Side-chain chemistry of an antibody interface with a Flavobacterium DUF4406 protein

The site on this DUF4406 domain-containing protein, from an unclassified Flavobacterium, posed a mixed chemical problem. Its largely helical surface set leucines and aromatic rings among carboxylates and amides, so an antibody Fv had to cover nonpolar groups without leaving their polar neighbours stripped of water and unpaired. All structures and outcomes described here were computed by a structure prediction model, and real binding may differ.

Target sequence: MKQSIYIAGKVTGLDFEEVTAKFQEAETMLLEQNWKTIVNPIKLINNPAEEWHTAMEKCLAALTNCEAIYMLPCSVDSPGAKLELQFAMDNNIDIYYELENLEVEPEIL

Starting Fv: VH: QVQLQQPGAELVKPGASVKLSCKASGYTFTDSFINWVKQRPGQGLEWIGNVNPKRGKTNYNEKFKNKATLTVDTSSSTAYMQLSSLTSDDSAFYYCVREYITVFEYWGQGTLVTVSA VL: EIVMTQAAPSVPVTPGESVSISCRSSKSFGADGGYFGLNWFLQRPGQSPQLLIYRMSIRYSGVPDRFSGSGSETAFTLRTSRVEAEDVGVYYCMQTLQGTVTFGSGTKLELK

The predicted pose of the binder on its target:
Amino acid sequence: MKQSIYIAGKVTGLDFEEVTAKFQEAETMLLEQNWKTIVNPIKLINNPAEEWHTAMEKCLAALTNCEAIYMLPCSVDSPGAKLELQFAMDNNIDIYYELENLEVEPEIL
Amino acid sequence: QVQLQQPGAELVKPGASVKLSCKASGYTFTDSFINWVKQRPGQGLEWIGNVNPKRGKTNYNEKFKNKATLTVDTSSSTAYMQLSSLTSDDSAFYYCVREYITVFEYWGQGTLVTVSA
Amino acid sequence: EIVMTQAAPSVPVTPGESVSISCRSSKSFGADGGYFGLNWFLQRPGQSPQLLIYRMSIRYSGVPDRFSGSGSETAFTLRTSRVEAEDVGVYYCMQTLQGTVTFGSGTKLELK
């Protein structure tokens, strides 16, 4: 059952409106896949000027309460997303990856 | 005021099991991980494992996977560690530790386990 | 597995001296904030450990400002200035974000 998922991706060094749109697109897609609660860190922080360590603490606190993390393709270039991914692995939080092309079919094993 | 209450001592026989308790107060029990740490007298600290009280998920140090079992009772805000098949090597202090987002903030007083015939 | 090494098992000090305690990891944490899970503790005789520094450099509430932490990649340092008698004990570094939790072997701060 799909309960709670956290969206991880690159935020630092990007235009706030561009980042907001990127995370909103992912949130909309996850809603369509029947996730009950989606944690969007852009909405969680809601302050582009917030100090990085403070923002990261809030994000990890929210991630701790999620059953899954959803890794956007831009995560490979993001120190914050890499930290969140390592935290998820250390805490047995399920990991999902978005392919660079949103139209790519998931692999079936 | 955050507190982790542990019994001061447990005397047990070789080959037996013991279940150590850690009663939390002063915070929302399900908001933080509980870690367990071993320290033999006069020696260093070893991480045993942790539990996420909200989800009941555990992680273990590989060294302790067959020795320790971590559980929680959220209705009583209590974490437990069961140590099995006790030997003299298990004689040590055992601490429970509240971890908030990578920070081992609050430590219990520790329980001294003595394994003696 | 990450090994945290504190090469000095003890450091003798005189009250009022400044002292540094070193901790080295077997694997680089990098510049990506991997040190986010780096803690320092003091264990006074007969007591449980107490948190001094978290996230490599942030003093925990109530810790005197004579304590500071720093480091990069694999090398981390706890410094205390104007050592007081209450600072005697064993200092441990610890890391949390590399798959397991590991402690350094400890460095005992002793009065001369």

Antibody residues are marked HC (heavy chain) or LC (light chain) and numbered sequentially along each chain; unprefixed residues belong to the target. Each mutant was made from, and compared with, the current lead, initially the starting Fv.

1. HC N59R was paired with LC T96A. The asparagine, in CDR-H2, had hydrogen-bonded to the backbone of target D90, a residue the CDR-L3 threonine only grazed. Predicted binding was improved, and both mutations were carried forward. Arginine kept the bond and also packed against D90, while LC L97 gained contact with Q86 and HC T58 lost its backbone bond to N92. The longer side chain plausibly helped, although the alanine's share could not be separated.

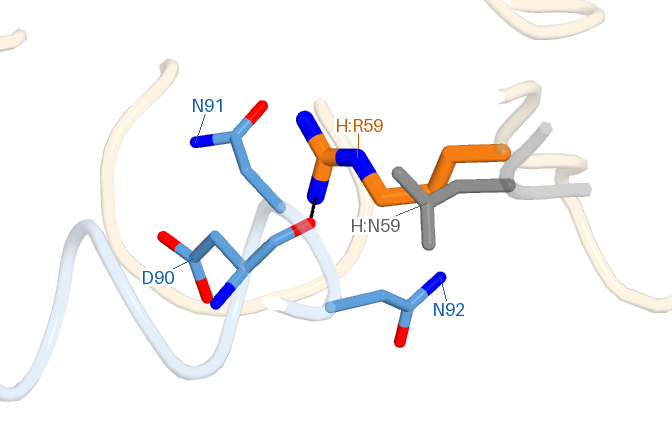
HC N59R near D90, N91 and N92, with the old side chain gray, the new one orange and target residues blue. The close-ups each come from a single predicted structure, whose polar contacts are dashed; only those that persist from model to model count as bonds in the text.

2. HC R59Y and LC G99R replaced residues that both hydrogen-bonded to D90, the CDR-L3 glycine through its own backbone. Predicted binding was greatly reduced, and the lead stood. The complex could not be modelled reliably; a rigid ring replacing arginine, bulk replacing glycine, or both may have disturbed the fit around D90.

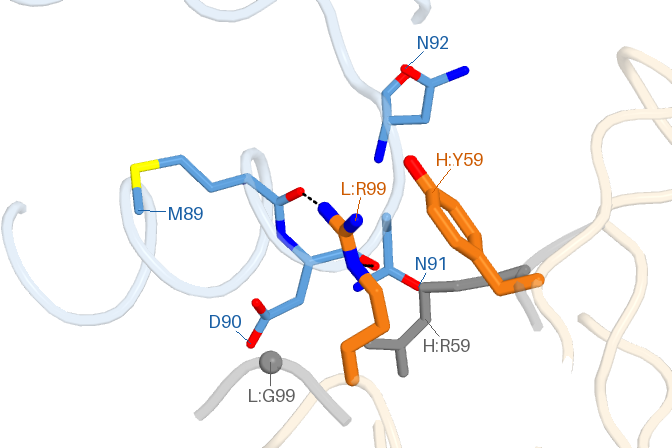
LC G99R and HC R59Y beside target M89, D90, N91 and N92.

3. HC R59Y was next combined with HC K57E, altering the arginine on D90 and a CDR-H2 lysine bonded to the N92 backbone. The pair sharply reduced predicted binding and was dropped. No dependable pose emerged. Removing positive charge and adding a carboxylate near acidic target residues offered a possible explanation, but neither mutation was isolated.

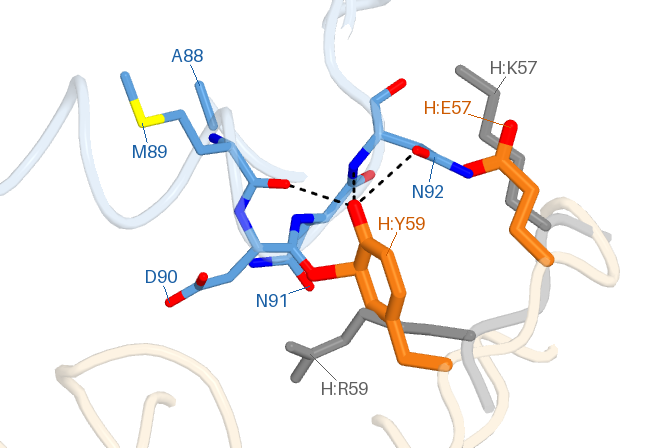
HC R59Y and HC K57E with target residues A88 to N92.

4. HC Y100L exchanged a CDR-H3 tyrosine that only brushed E57 and A61. A large reduction in predicted binding followed, so tyrosine stayed. The mutant's placement was uncertain, and such faint original contacts did not explain the loss. The ring may instead have supported the loop's shape.

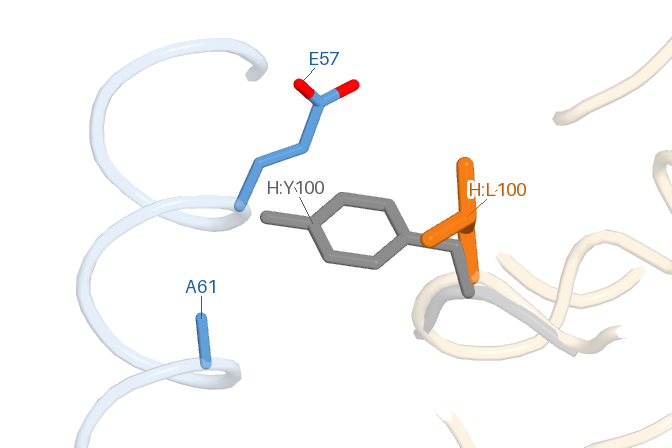
HC Y100L near target E57 and A61.

5. LC L97S and LC G99D altered CDR-L3, where leucine lay against L83, Q86 and F87 and the glycine backbone bonded to D90. Predicted binding was reduced, and neither was kept. Serine merely skimmed Q86 and D90, while aspartate preserved the backbone bond but brought its charge close to D90. Lost nonpolar packing and repulsion between carboxylates could both have contributed.

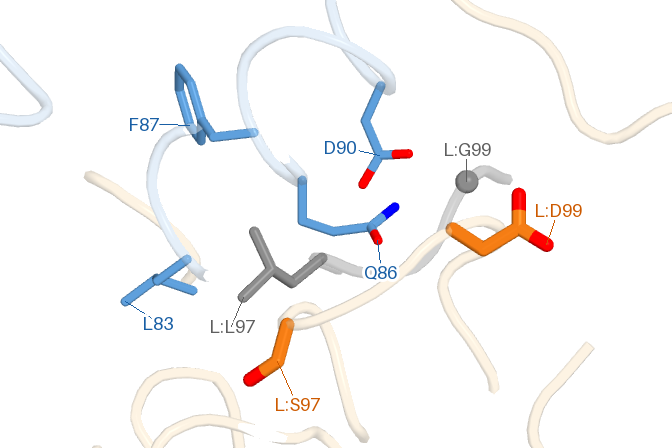
LC L97S and LC G99D with target L83, Q86, F87 and D90.

6. HC R59K conserved the charge of the arginine that rested on D90 and bonded to its backbone. With lysine, predicted binding was reduced, and the lead retained arginine. The bond disappeared and only marginal contact remained, suggesting that the reach and hydrogen-bonding geometry of the guanidinium group mattered beyond its charge.

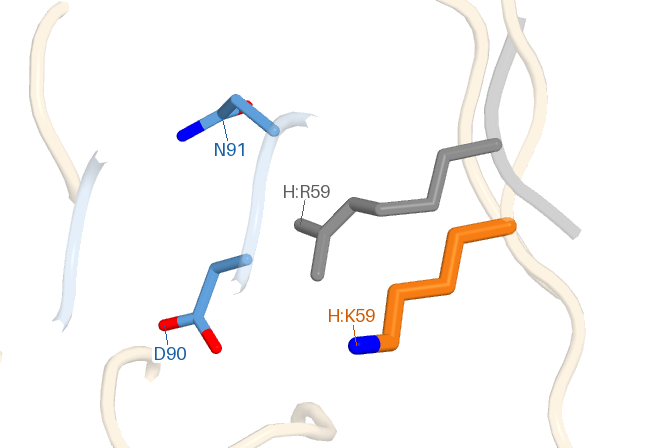
HC R59K beside target D90 and N91.

7. LC L97F enlarged the leucine that covered L83, Q86 and F87 and made a backbone hydrogen bond to Q86. Predicted binding was essentially unchanged, as was the lead. Phenylalanine covered the same residues without that bond; HC F33 also lost contact with T64, and HC K57 its bond to N92. The position apparently tolerated a larger hydrophobe without profiting from it.

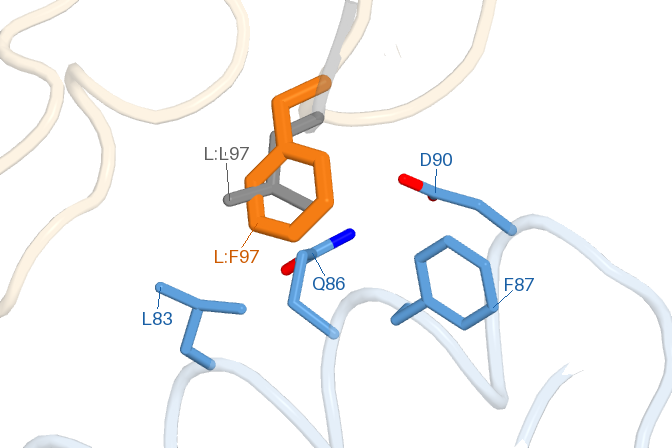
LC L97F among target L83, Q86, F87 and D90.

8. LC Q98L placed a nonpolar side chain where a CDR-L3 glutamine leaned on Q86. This left predicted binding about the same and was not adopted. Leucine scarcely reached Q86 and D90, while LC D32 gained packing with W52 and HC K57 lost its N92 bond. The glutamine amide seemed dispensable.

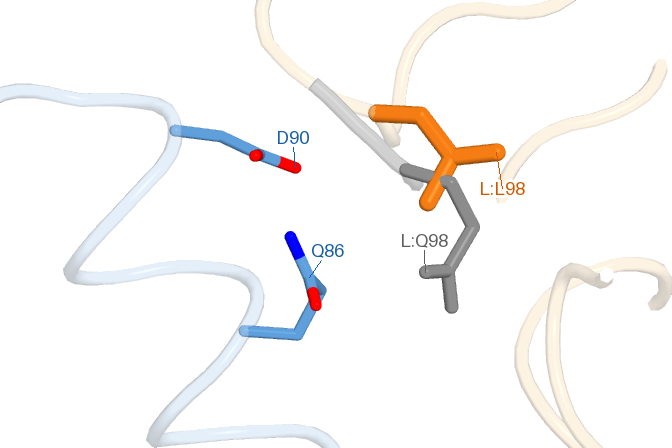
LC Q98L near target Q86 and D90.

9. LC F36I replaced the CDR-L1 phenylalanine nestled among W52, H53, M56, E57, L60 and L83. Predicted binding was strongly reduced, and phenylalanine was retained. No trustworthy arrangement of the complex was obtained. A smaller, branched side chain probably could not span this broad, largely nonpolar patch as the flat ring had.

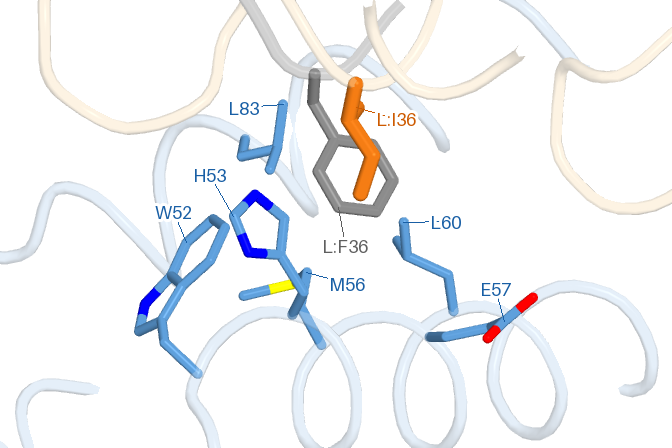
LC F36I with target W52, H53, M56, E57, L60 and L83.

10. HC F33N substituted a small amide for the CDR-H1 ring lying against T64 and N91. There was no clear change in predicted binding, and the lead stood. Asparagine just touched N91, LC I58 gained contact with H53, and HC K57 lost its N92 bond. Packing against these polar residues may have been worth little, or its loss was offset.

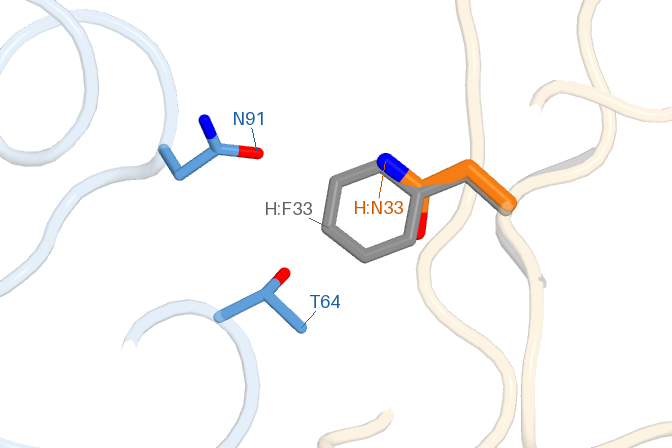
HC F33N beside target T64 and N91.

11. LC Q98G removed the side chain that rested on Q86. Predicted binding was improved, making this mutant the current lead. The glycine backbone hydrogen-bonded to D90, although HC K57 lost its bond to N92. Since leucine here had been neutral, the benefit probably came from glycine's freedom to turn the backbone toward the aspartate.

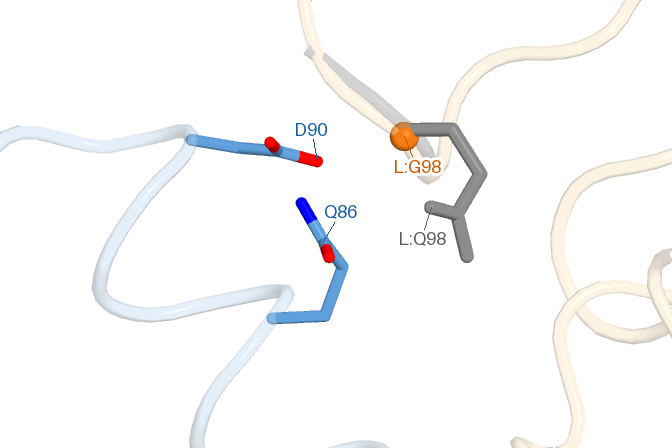
LC Q98G near target Q86 and D90.

12. HC T102Y, LC D32E and LC I58K were introduced together. The CDR-H3 threonine had packed against F87, the CDR-L1 aspartate had grazed P79, K82 and L83, and the CDR-L2 isoleucine had lacked a consistent partner. The combination improved predicted binding and became the lead. Tyrosine kept the F87 contact and added packing and a hydrogen bond with D90; glutamate lay against W52 and bonded to H53; lysine formed a salt bridge with E57. Elsewhere, HC K57 paired with D94 and HC I101 reached F87, while some packing with N65 and H53 was lost. Each new side chain appeared to suit its partners, so none could be credited alone.

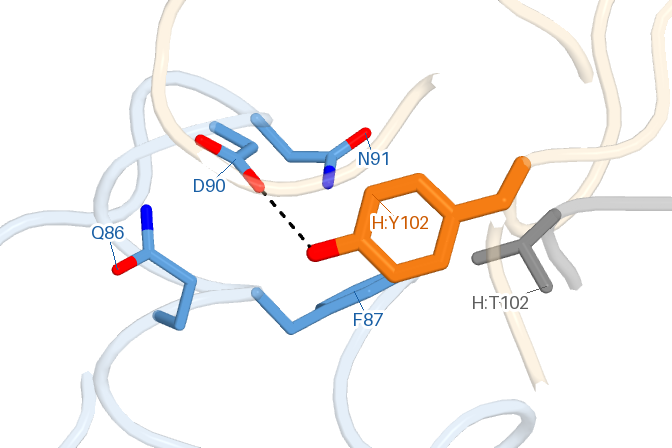
HC T102Y with target Q86, F87, D90 and N91.

13. HC K57L removed the charge of a lysine that now touched N92 and formed a salt bridge with D94. Predicted binding remained about the same, and lysine stayed. Leucine preserved the N92 packing without the ion pair, which therefore seemed to contribute little.

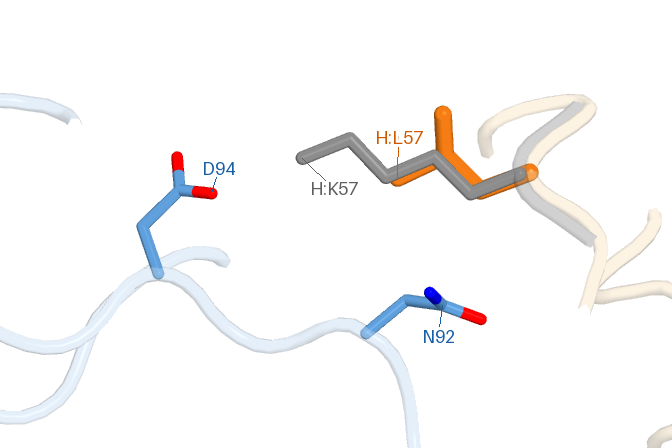
HC K57L beside target N92 and D94.

14. HC Y100L, LC F29L and LC F36L turned three aromatic residues into leucines. The first had lightly touched A61 and T64, the second, in CDR-L1, had no persistent target contact, and the third had covered W52, M56, E57, L60 and L83. Predicted binding was reduced, and all were discarded. Of the new leucines, only LC L36 steadily met the target, at L60 and L83; LC L97 also lost its Q86 packing. Poorer coverage of the nonpolar patch was a likely contributor, although HC Y100L had been unfavorable alone.

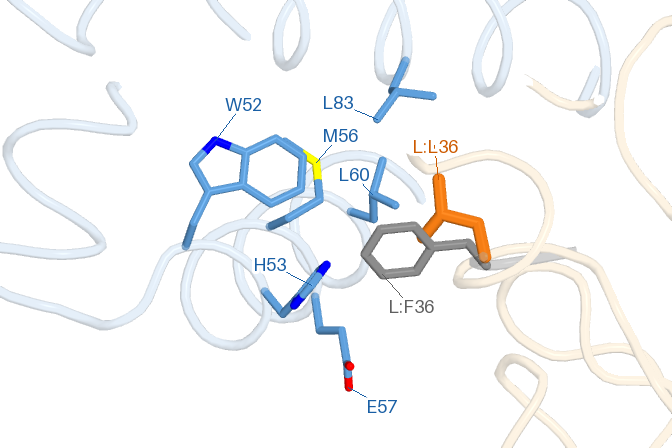
LC F36L with target W52, H53, M56, E57, L60 and L83.

15. LC G99K added a long cationic side chain to the glycine whose backbone bonded to D90. The mutation reduced predicted binding and was set aside. Lysine made only glancing contact with D90, the bond vanished, and LC L97 lost its Q86 packing, although CDR-L1 gained contact with H53. Opposite charge apparently could not replace glycine's close fit.

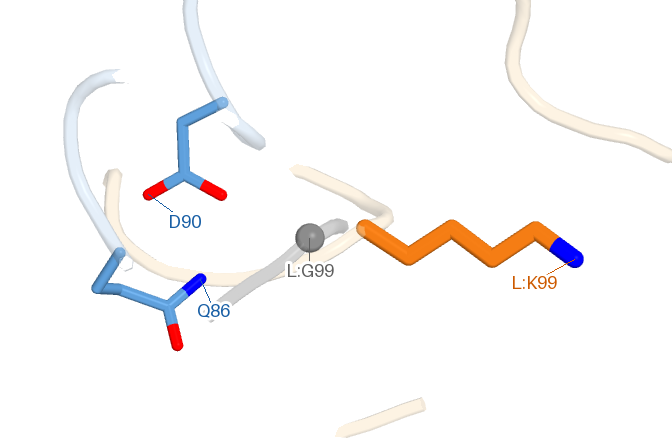
LC G99K near target Q86 and D90.

16. HC K54R lengthened a CDR-H2 residue that hardly reached N65. Predicted binding was improved, and the mutation was kept. Arginine packed against N65 and hydrogen-bonded to both its side chain and backbone. HC F33 also gained packing with T64 and F87, and HC N50 bonded to the D90 backbone. The guanidinium group, with its several donors, may have settled the heavy chain more closely on the target.

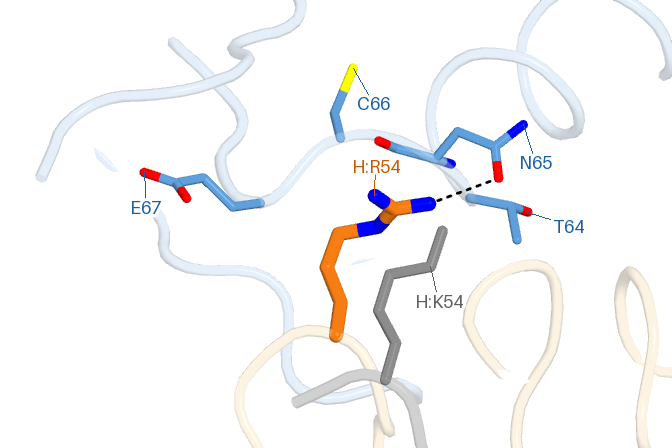
HC K54R with target T64, N65, C66 and E67.

Mutant 16 was the best design overall, with predicted binding greatly improved over the start. It carried HC K54R, HC N59R, HC T102Y, LC D32E, LC I58K, LC T96A and LC Q98G, and its interface was modelled with confidence.

Final Fv: VH: QVQLQQPGAELVKPGASVKLSCKASGYTFTDSFINWVKQRPGQGLEWIGNVNPRRGKTRYNEKFKNKATLTVDTSSSTAYMQLSSLTSDDSAFYYCVREYIYVFEYWGQGTLVTVSA VL: EIVMTQAAPSVPVTPGESVSISCRSSKSFGAEGGYFGLNWFLQRPGQSPQLLIYRMSKRYSGVPDRFSGSGSETAFTLRTSRVEAEDVGVYYCMQALGGTVTFGSGTKLELK

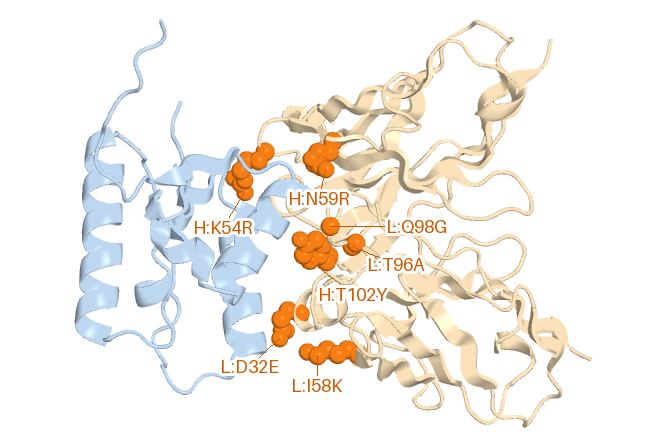
The final complex, with the target pale blue, the antibody pale orange and side chains differing from the start as orange spheres.

Taken together, the predictions favored an aromatic ring at LC 36 over target M56, L60 and L83, with leucine or phenylalanine at LC 97. Around D90 they favored close hydrogen bonding, from glycine backbones at LC 98 and LC 99 and with arginine alongside at HC 59. Arginine outperformed lysine both there and at HC 54, facing N65. Tyrosine at HC 102 against F87 and D90, glutamate at LC 32 beside H53, and lysine at LC 58 opposite E57 were favored as a set, whereas HC 33 and HC 57 each tolerated a substitution. The predictions argued against replacing the rings at LC 36 or HC 100 with aliphatic side chains, placing a charged residue of either sign at LC 99, or giving up arginine at HC 59.